Nanobody variants against a bacterial SnoaL-like protein

Our target is a bacterial SnoaL-like domain-containing protein: MTDLNTIAQNYITAWNEGDADRRQALLEATFTEDVSYRDPIMQGDGHDGVAALIDGVQQRFAGFRFSLKGKPDGFADTIRFSWNLGPEGTESVIEGTDIGVIENGRLKSVTGFLDKVPAQ

Here is the starting nanobody, numbered sequentially along its chain: EVQLVESGGGLVQPGGSLTLSCAASGFTFRIFFEAWYRQAPGKKRELVAGILRSGSLYYDDSVKGRFTISRDNAKNSVYLQMNSLRAEDTAVYYCARLLYRGLYDFFFVWGQGTLVTVSS

Here is the predicted structure of the unmutated complex.
């Protein structure tokens, strides 16, 4: 039985992990080996692809952290959850919603949408 | 080109005070986050204090109550008032701005840093 809250929190934890070795372990536990990640800005495949995306975001947004926004929901093998990105304890700078496909308790695909970005 | 120049660093005894200044020039982009980061030898650069576009303030727990970030828009400058300094505050301090040039393009601009040494 897959717990959507656990999957979403593990995902957020992986995106917040700065140590390469601990992050690799989180990626293996959270994503299938053939995971596909896509959003309007970036894309990556496999654990190595997702690791590179996480590292790039952490470097671009130094000191910012992801957090879950509200409760995840879903049906069948599909999960939907929303997140914030910004300095811990402050209002978000960026917000998004991800749609994931679960395979054997791990995310096989993630499609991201950005809900809030700074005004142009 | 956008440039940030820090000043005000130096050697101070524990319990002392310093004011760091960050003067900006050449800005044409919308500013979404103004901050001070610091990096001690052998450590990762860490976010110390920040001002979000809304005016909301962020302080790292280690400096809360001792450090104050402020902005002077007329001088295009950001300040960090550091009181009750401790040996653990010894680091190179960097000012930074998170800028947005549209189409999901966020980037930090960094100053060159100013050294603060807290030693008896």
């Amino acid at each position: 039985m897959t717990d959507l809250n656990t999957i979403a929190q593990n995902y957020i934890t992986a995106w917040n992990e700065g140590d390469a070795d601990r992050r690799q372990a989180l990626l293996e536990a959270t994503f299938t080996e053939d995971v596909s990640y896509r959003d309007p800005i970036m894309q990556g495949d496999g654990h190595d692809g997702v690791a590179a995306l996480i590292d790039g975001v952490q470097q671009r947004f130094a000191g910012f952290r992801f957090s879950l926004k509200g409760k995840p929901d879903g049906f069948a093998d599909t999960i939907r959850f929303s997140w914030n990105l910004g300095p811990e304890g402050t209002e978000s700078v960026i917000e998004g919603t991800d749609i994931g496909v679960i395979e054997n308790g791990r995310l096989k695909s993630v499609t991201g949408f950005l809900d809030k970005v700074p005004a142009q | 080109e956008v440039q940030l120049v820090e000043s005000g660093g130096g050697l101070v005894q524990p319990g002392g005070s310093l004011t760091l200044s960050c003067a900006a020039s050449g800005f044409t982009f919308r500013i979404f986050f103004e901050a001070w980061y610091r990096q001690a030898p052998g450590k990762k650069r860490e976010l110390v204090a920040g001002i979000l576009r809304s005016g909301s303030l962020y302080y790292d727990d280690s400096v809360k109550g001792r450090f104050t970030i402020s902005r002077d828009n007329a001088k295009n400058s950001v300040y960090l008032q550091m009181n009750s300094l401790r040996a653990e505050d010894t680091a190179v301090y960097y000012c930074a701005r998170l800028l947005y040039r549209g189409l999901y393009d966020f980037f930090f601009v960094w100053g060159q840093g100013t050294l603060v040494t807290v030693s008896s």

Every structure and every change in binding here is computed, not measured.

We begin by swapping Y to P at position 58, in the binder's CDR2. The calculation strongly disfavors it. Y58 lies against the target's P87 and T90, and with proline the binder has no reliably predicted placement. Losing the ring and constraining the backbone may both contribute. The start remains our working design.

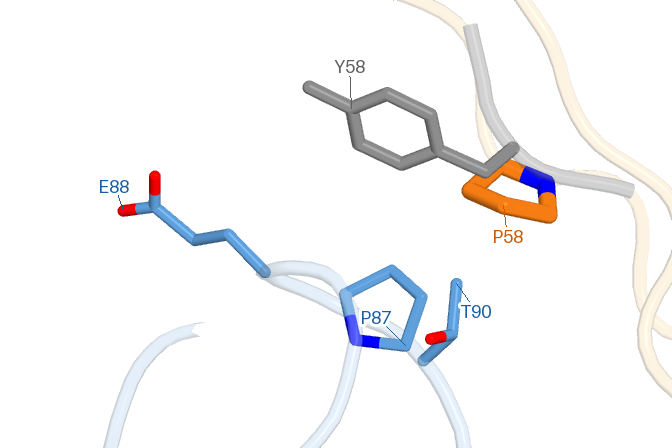
Y to P at position 58, with the old side chain gray, the new one orange, and target P87, E88 and T90 blue. Dashes in these pictures mark polar contacts in a single prediction; some don't hold up in repeat predictions, and the text doesn't count them.

Next come two CDR2 swaps, S to K at position 56 and Y to K at position 58. This variant is predicted to bind much more weakly. Position 56 loses its hydrogen bond to target E91, and binder L47 leaves target G63. K58 still meets target P87 and T90 and bonds to the backbone of E88, so nearby acids are apparently not enough to make this pair of lysines fit. We keep neither.

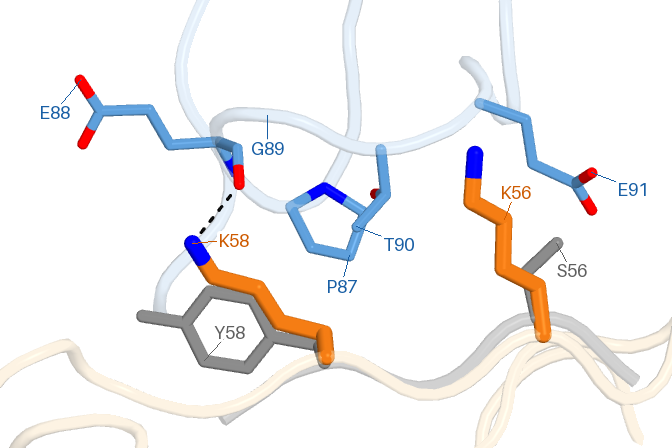
Lysine swaps at positions 56 and 58, beside target P87 through E91.

Now we change F to H at position 32, in CDR1, and Y to Q at position 100, in CDR3. The pair is favored by the calculation and enters the working design. The old rings both contact target P118, with Y100 also reaching A119 and Q120, whereas H32 only grazes target V93 and Q100 target V117. These sparser contacts don't explain the gain.

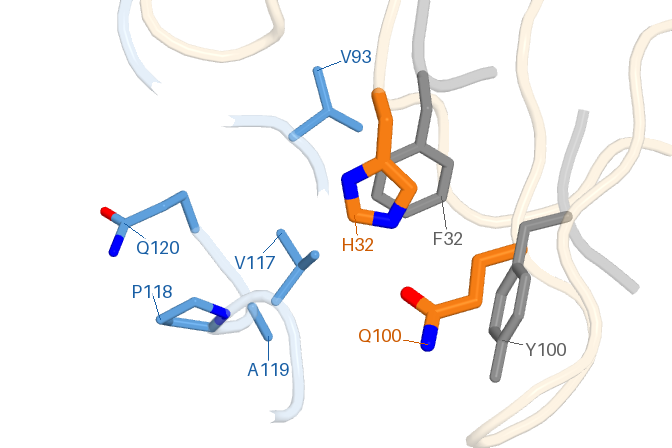
F to H at position 32 and Y to Q at position 100, with target V93 and V117 through Q120.

Also in CDR3, we try Y to F at position 104. Predicted binding is about the same, so tyrosine stays. The ring still rests on target I41 and L114, trading P40 for V117, which suggests that this nonpolar patch has little need of the hydroxyl.

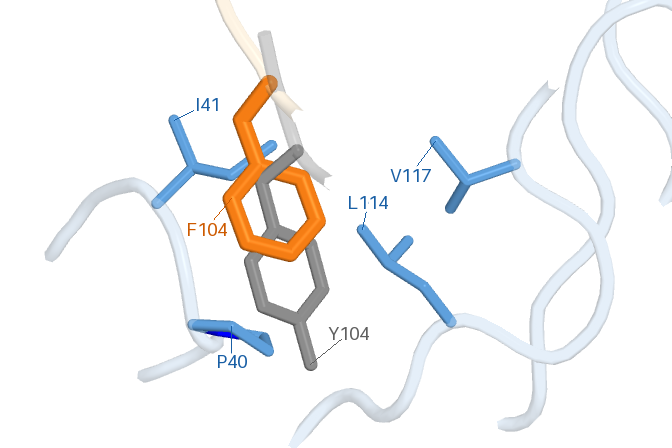
Y to F at position 104, against target P40, I41, L114 and V117.

The next step is L to Y at position 99, in the same loop. The calculation is essentially indifferent. Neither side chain makes lasting contact with the target, and we keep leucine.

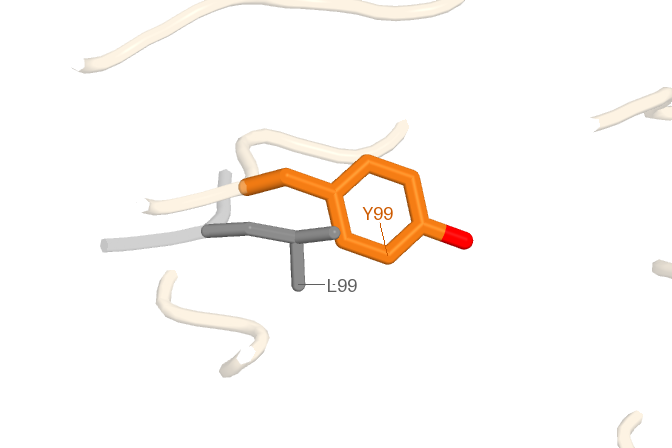
L to Y at position 99, with no target residue near enough to draw.

We then pair H to L at position 32 with R to S at position 53, in CDR2. The result is predicted to bind more tightly, and both swaps carry forward. Where histidine skims target V93, leucine settles on P118, a reasonable nonpolar match. Serine gives up the arginine's hydrogen bond to the backbone of target Q120. Meanwhile binder Y104, F106 and F108 pick up target V117, R60 and A62, respectively. CDR3 may be seated better, though we can't credit either swap alone.

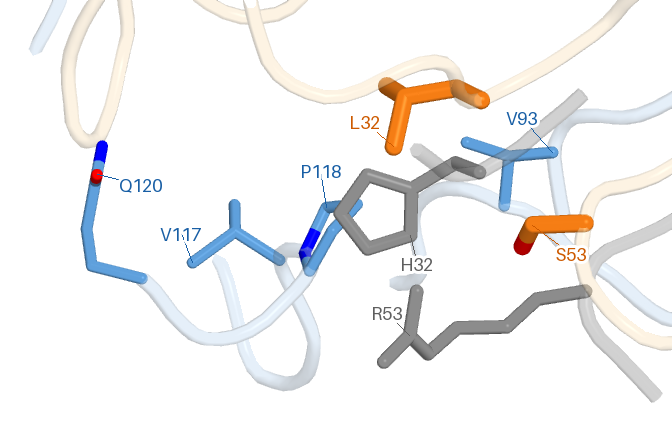
H to L at position 32 and R to S at position 53, with target V93, V117, P118 and Q120.

Back in CDR3, take F to G at position 106. Predicted binding weakens, so phenylalanine stays. Its ring lies among target R60, F61, I94 and P118, while glycine retains only the backbone hydrogen bond to R60. Binder D105 gains a salt bridge to that arginine, but this apparently can't make up for the missing ring.

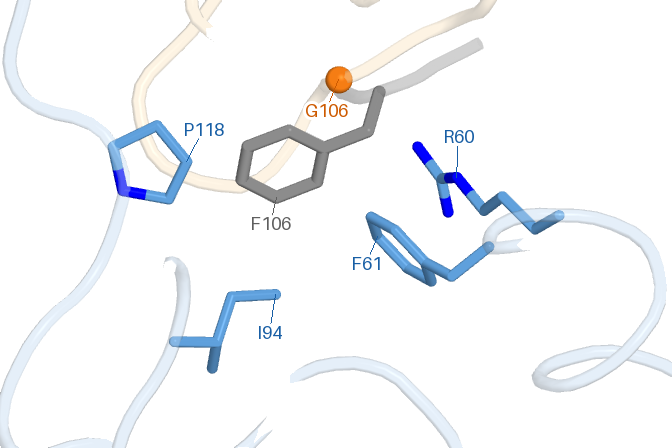
F to G at position 106, among target R60, F61, I94 and P118.

In CDR1, we swap F to Y at position 33. This is disfavored by the calculation, and we set it aside. Either ring contacts target F64 and P87, although binder F106 now loses target R60. Perhaps the hydroxyl is awkward in these nonpolar surroundings, but the local contacts don't settle it.

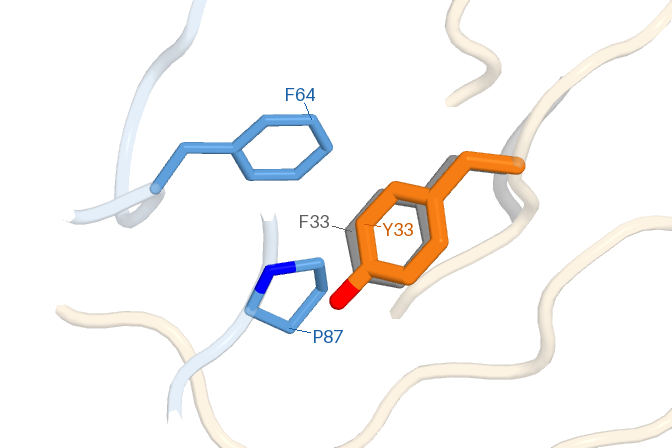
F to Y at position 33, beside target F64 and P87.

Consider two CDR3 neighbors, L to I at position 103 and Y to A at position 104. Together they give weaker predicted binding and are dropped. Position 103 loses its light touch on the target's C-terminal end. Alanine reaches only target I41, where tyrosine also covers P40, L114 and V117. That uncovered patch is the likelier cause, though the swaps aren't separated.

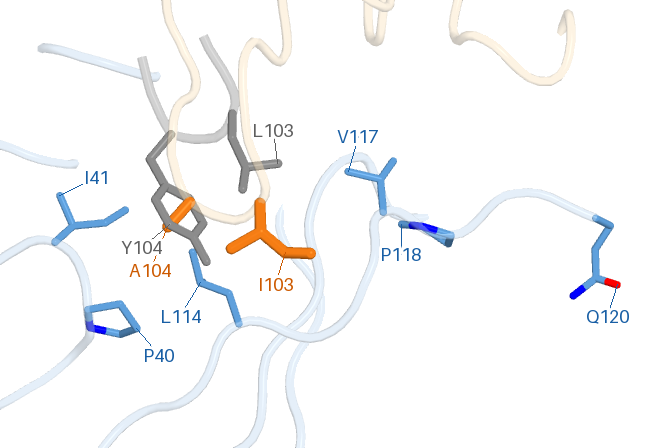
L to I at position 103 and Y to A at position 104, near target P40, I41, L114 and V117.

This step combines L to H at position 57, in CDR2, with F to V at position 106. The calculation disfavors it, leaving the working design as it is. Position 57 just brushes target T90 either way. Valine keeps target F61 and the backbone hydrogen bond to R60 but loses I94 and P118, so it is probably too short to span the site.

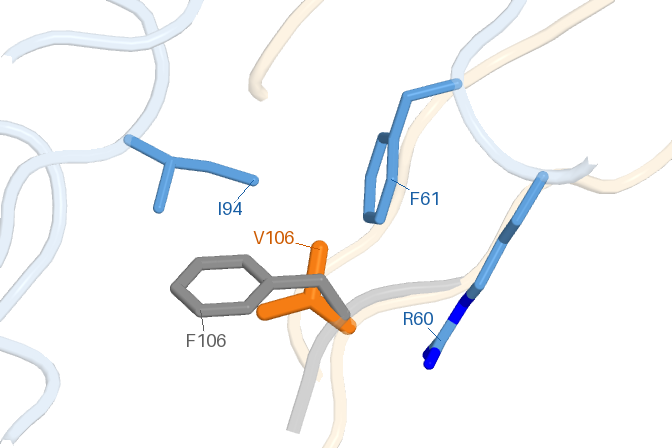
F to V at position 106, with the old binder overlaid on the new pose beside target R60, F61 and I94.

Now take R to G at position 101, in CDR3. Predicted binding hardly moves. Neither residue engages the target steadily, which may be why the charge is dispensable. We continue with arginine.

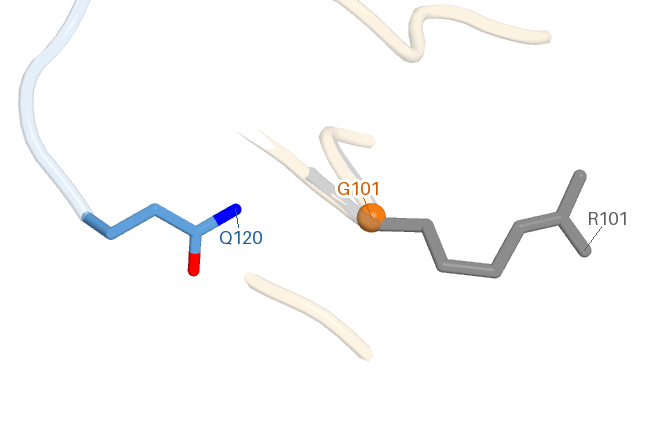
R to G at position 101, with target Q120.

Staying in CDR3, we change L to Y at position 98 and Y to L at position 104. The variant is predicted to bind more weakly and isn't kept. Y98 holds on to target F61 and F64 and adds a hydrogen bond to the backbone of R60. L104 keeps target L114 and V117 but lets go of P40 and I41. Crowding at 98, reduced coverage at 104, or both could be responsible.

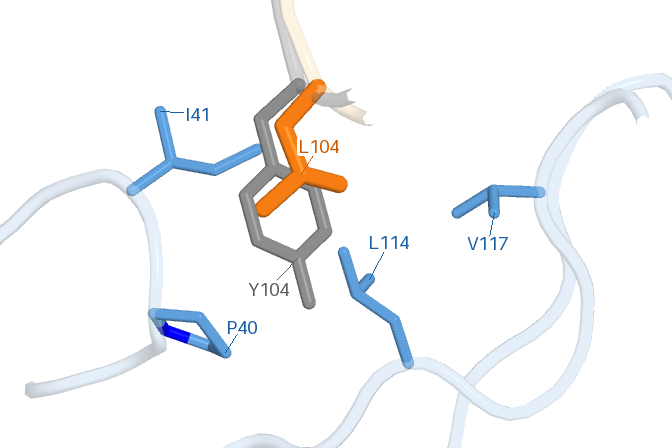
Y to L at position 104, with target P40, I41, L114 and V117.

Next, F to M at position 33 accompanies F to V at position 106. These are disfavored by the calculation, and both rings stay. Methionine meets target F64 but misses P87, and valine again falls short of target I94 and P118. Every variant lacking F106 has fared worse, which points to a need for its broad side chain.

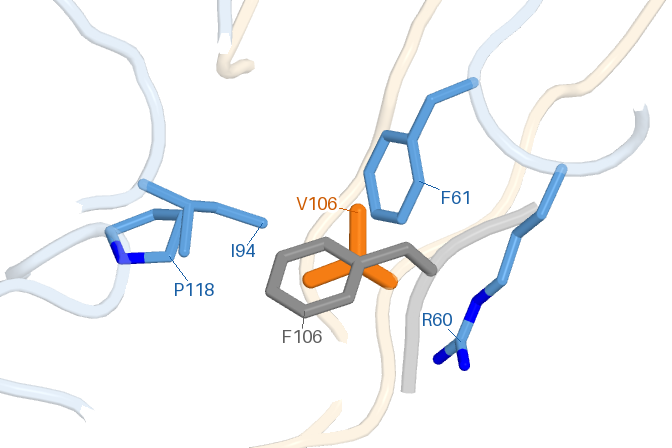
F to V at position 106, near target R60, F61, I94 and P118.

Further along CDR3, we swap F to I at position 108. This one is predicted to bind more tightly and becomes the working design. Phenylalanine presses against target R60, F61 and A62, while isoleucine only skims Q59, R60 and A62. A smaller residue may let the surrounding interface settle more comfortably, but the contacts alone don't account for the gain.

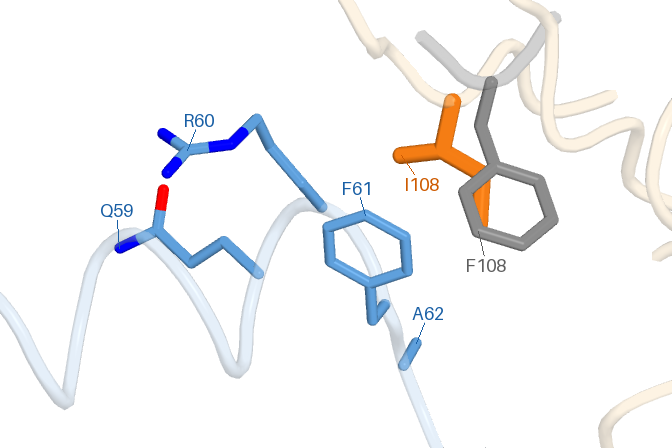
F to I at position 108, beside target Q59 through A62.

We now combine L to E at position 57 with L to Y at position 98. Predicted binding falls sharply, and we take neither. Position 57 remains at the fringe of target T90. Y98 keeps target F61 and F64 and bonds to the backbone of A62, but the binder's framework suffers: K44 loses its hydrogen bond to the backbone of target G18, and W110 leaves target A62. The bulkier tyrosine may shift the binder, or the glutamate may be repelled by target E88 and E91.

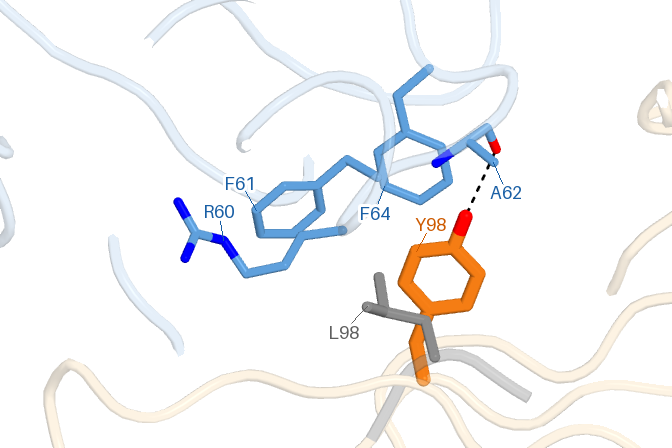
L to Y at position 98, with target R60, F61, A62 and F64.

Then come R to K at position 30, in CDR1, and I to V at position 108. The calculation sees little difference, so the working design stands. Lysine preserves the hydrogen bond to the backbone of target A119, and valine, like isoleucine, sits lightly by target Q59 and R60, as we might expect of conservative swaps.

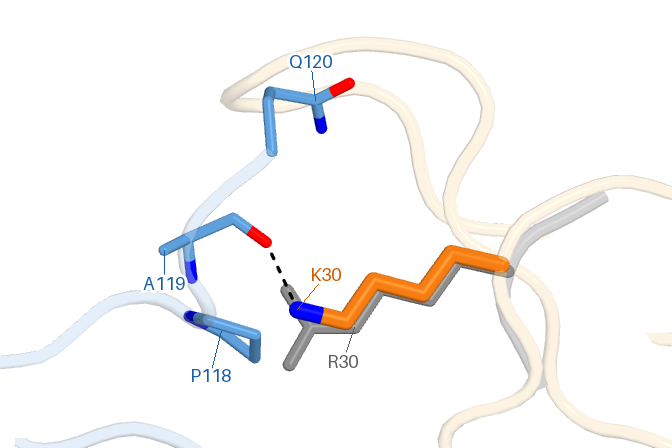
R to K at position 30, beside target P118, A119 and Q120.

The best design overall differs from the start by carrying L32, S53, Q100 and I108, and is predicted to bind much more tightly: EVQLVESGGGLVQPGGSLTLSCAASGFTFRILFEAWYRQAPGKKRELVAGILSSGSLYYDDSVKGRFTISRDNAKNSVYLQMNSLRAEDTAVYYCARLLQRGLYDFFIVWGQGTLVTVSS

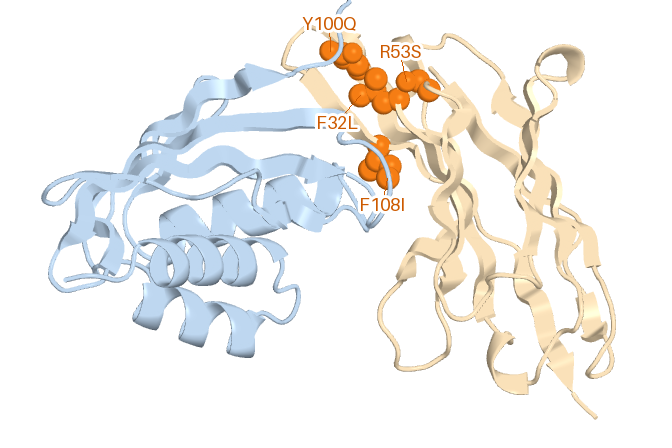
The final complex, with the target pale blue, the binder pale orange, and side chains that differ from the start as orange spheres.

So what does this target want from a binder? The predictions favor aromatic rings on its nonpolar patches: binder F106 on target F61, I94 and P118, binder F33 on target F64 and P87, and tyrosine or phenylalanine at 104 on target I41, L114 and V117. The best model also places binder L98 on target F61 and F64 and binder Y58 on target P87 and T90, while the small, polar S54 and S56 of CDR2 hydrogen-bond to target E91.

Bigger isn't always preferred, though. The calculation favors a smaller branched residue at 108, and L32, S53 and Q100 as parts of paired swaps, while positions 99 and 101 tolerate the changes tried. It argues against proline at 58, paired lysines at 56 and 58, tyrosine at 33 and shrinking 106. Combinations that remove the ring at 104 or put tyrosine at 98 are disfavored too, even when they add a hydrogen bond.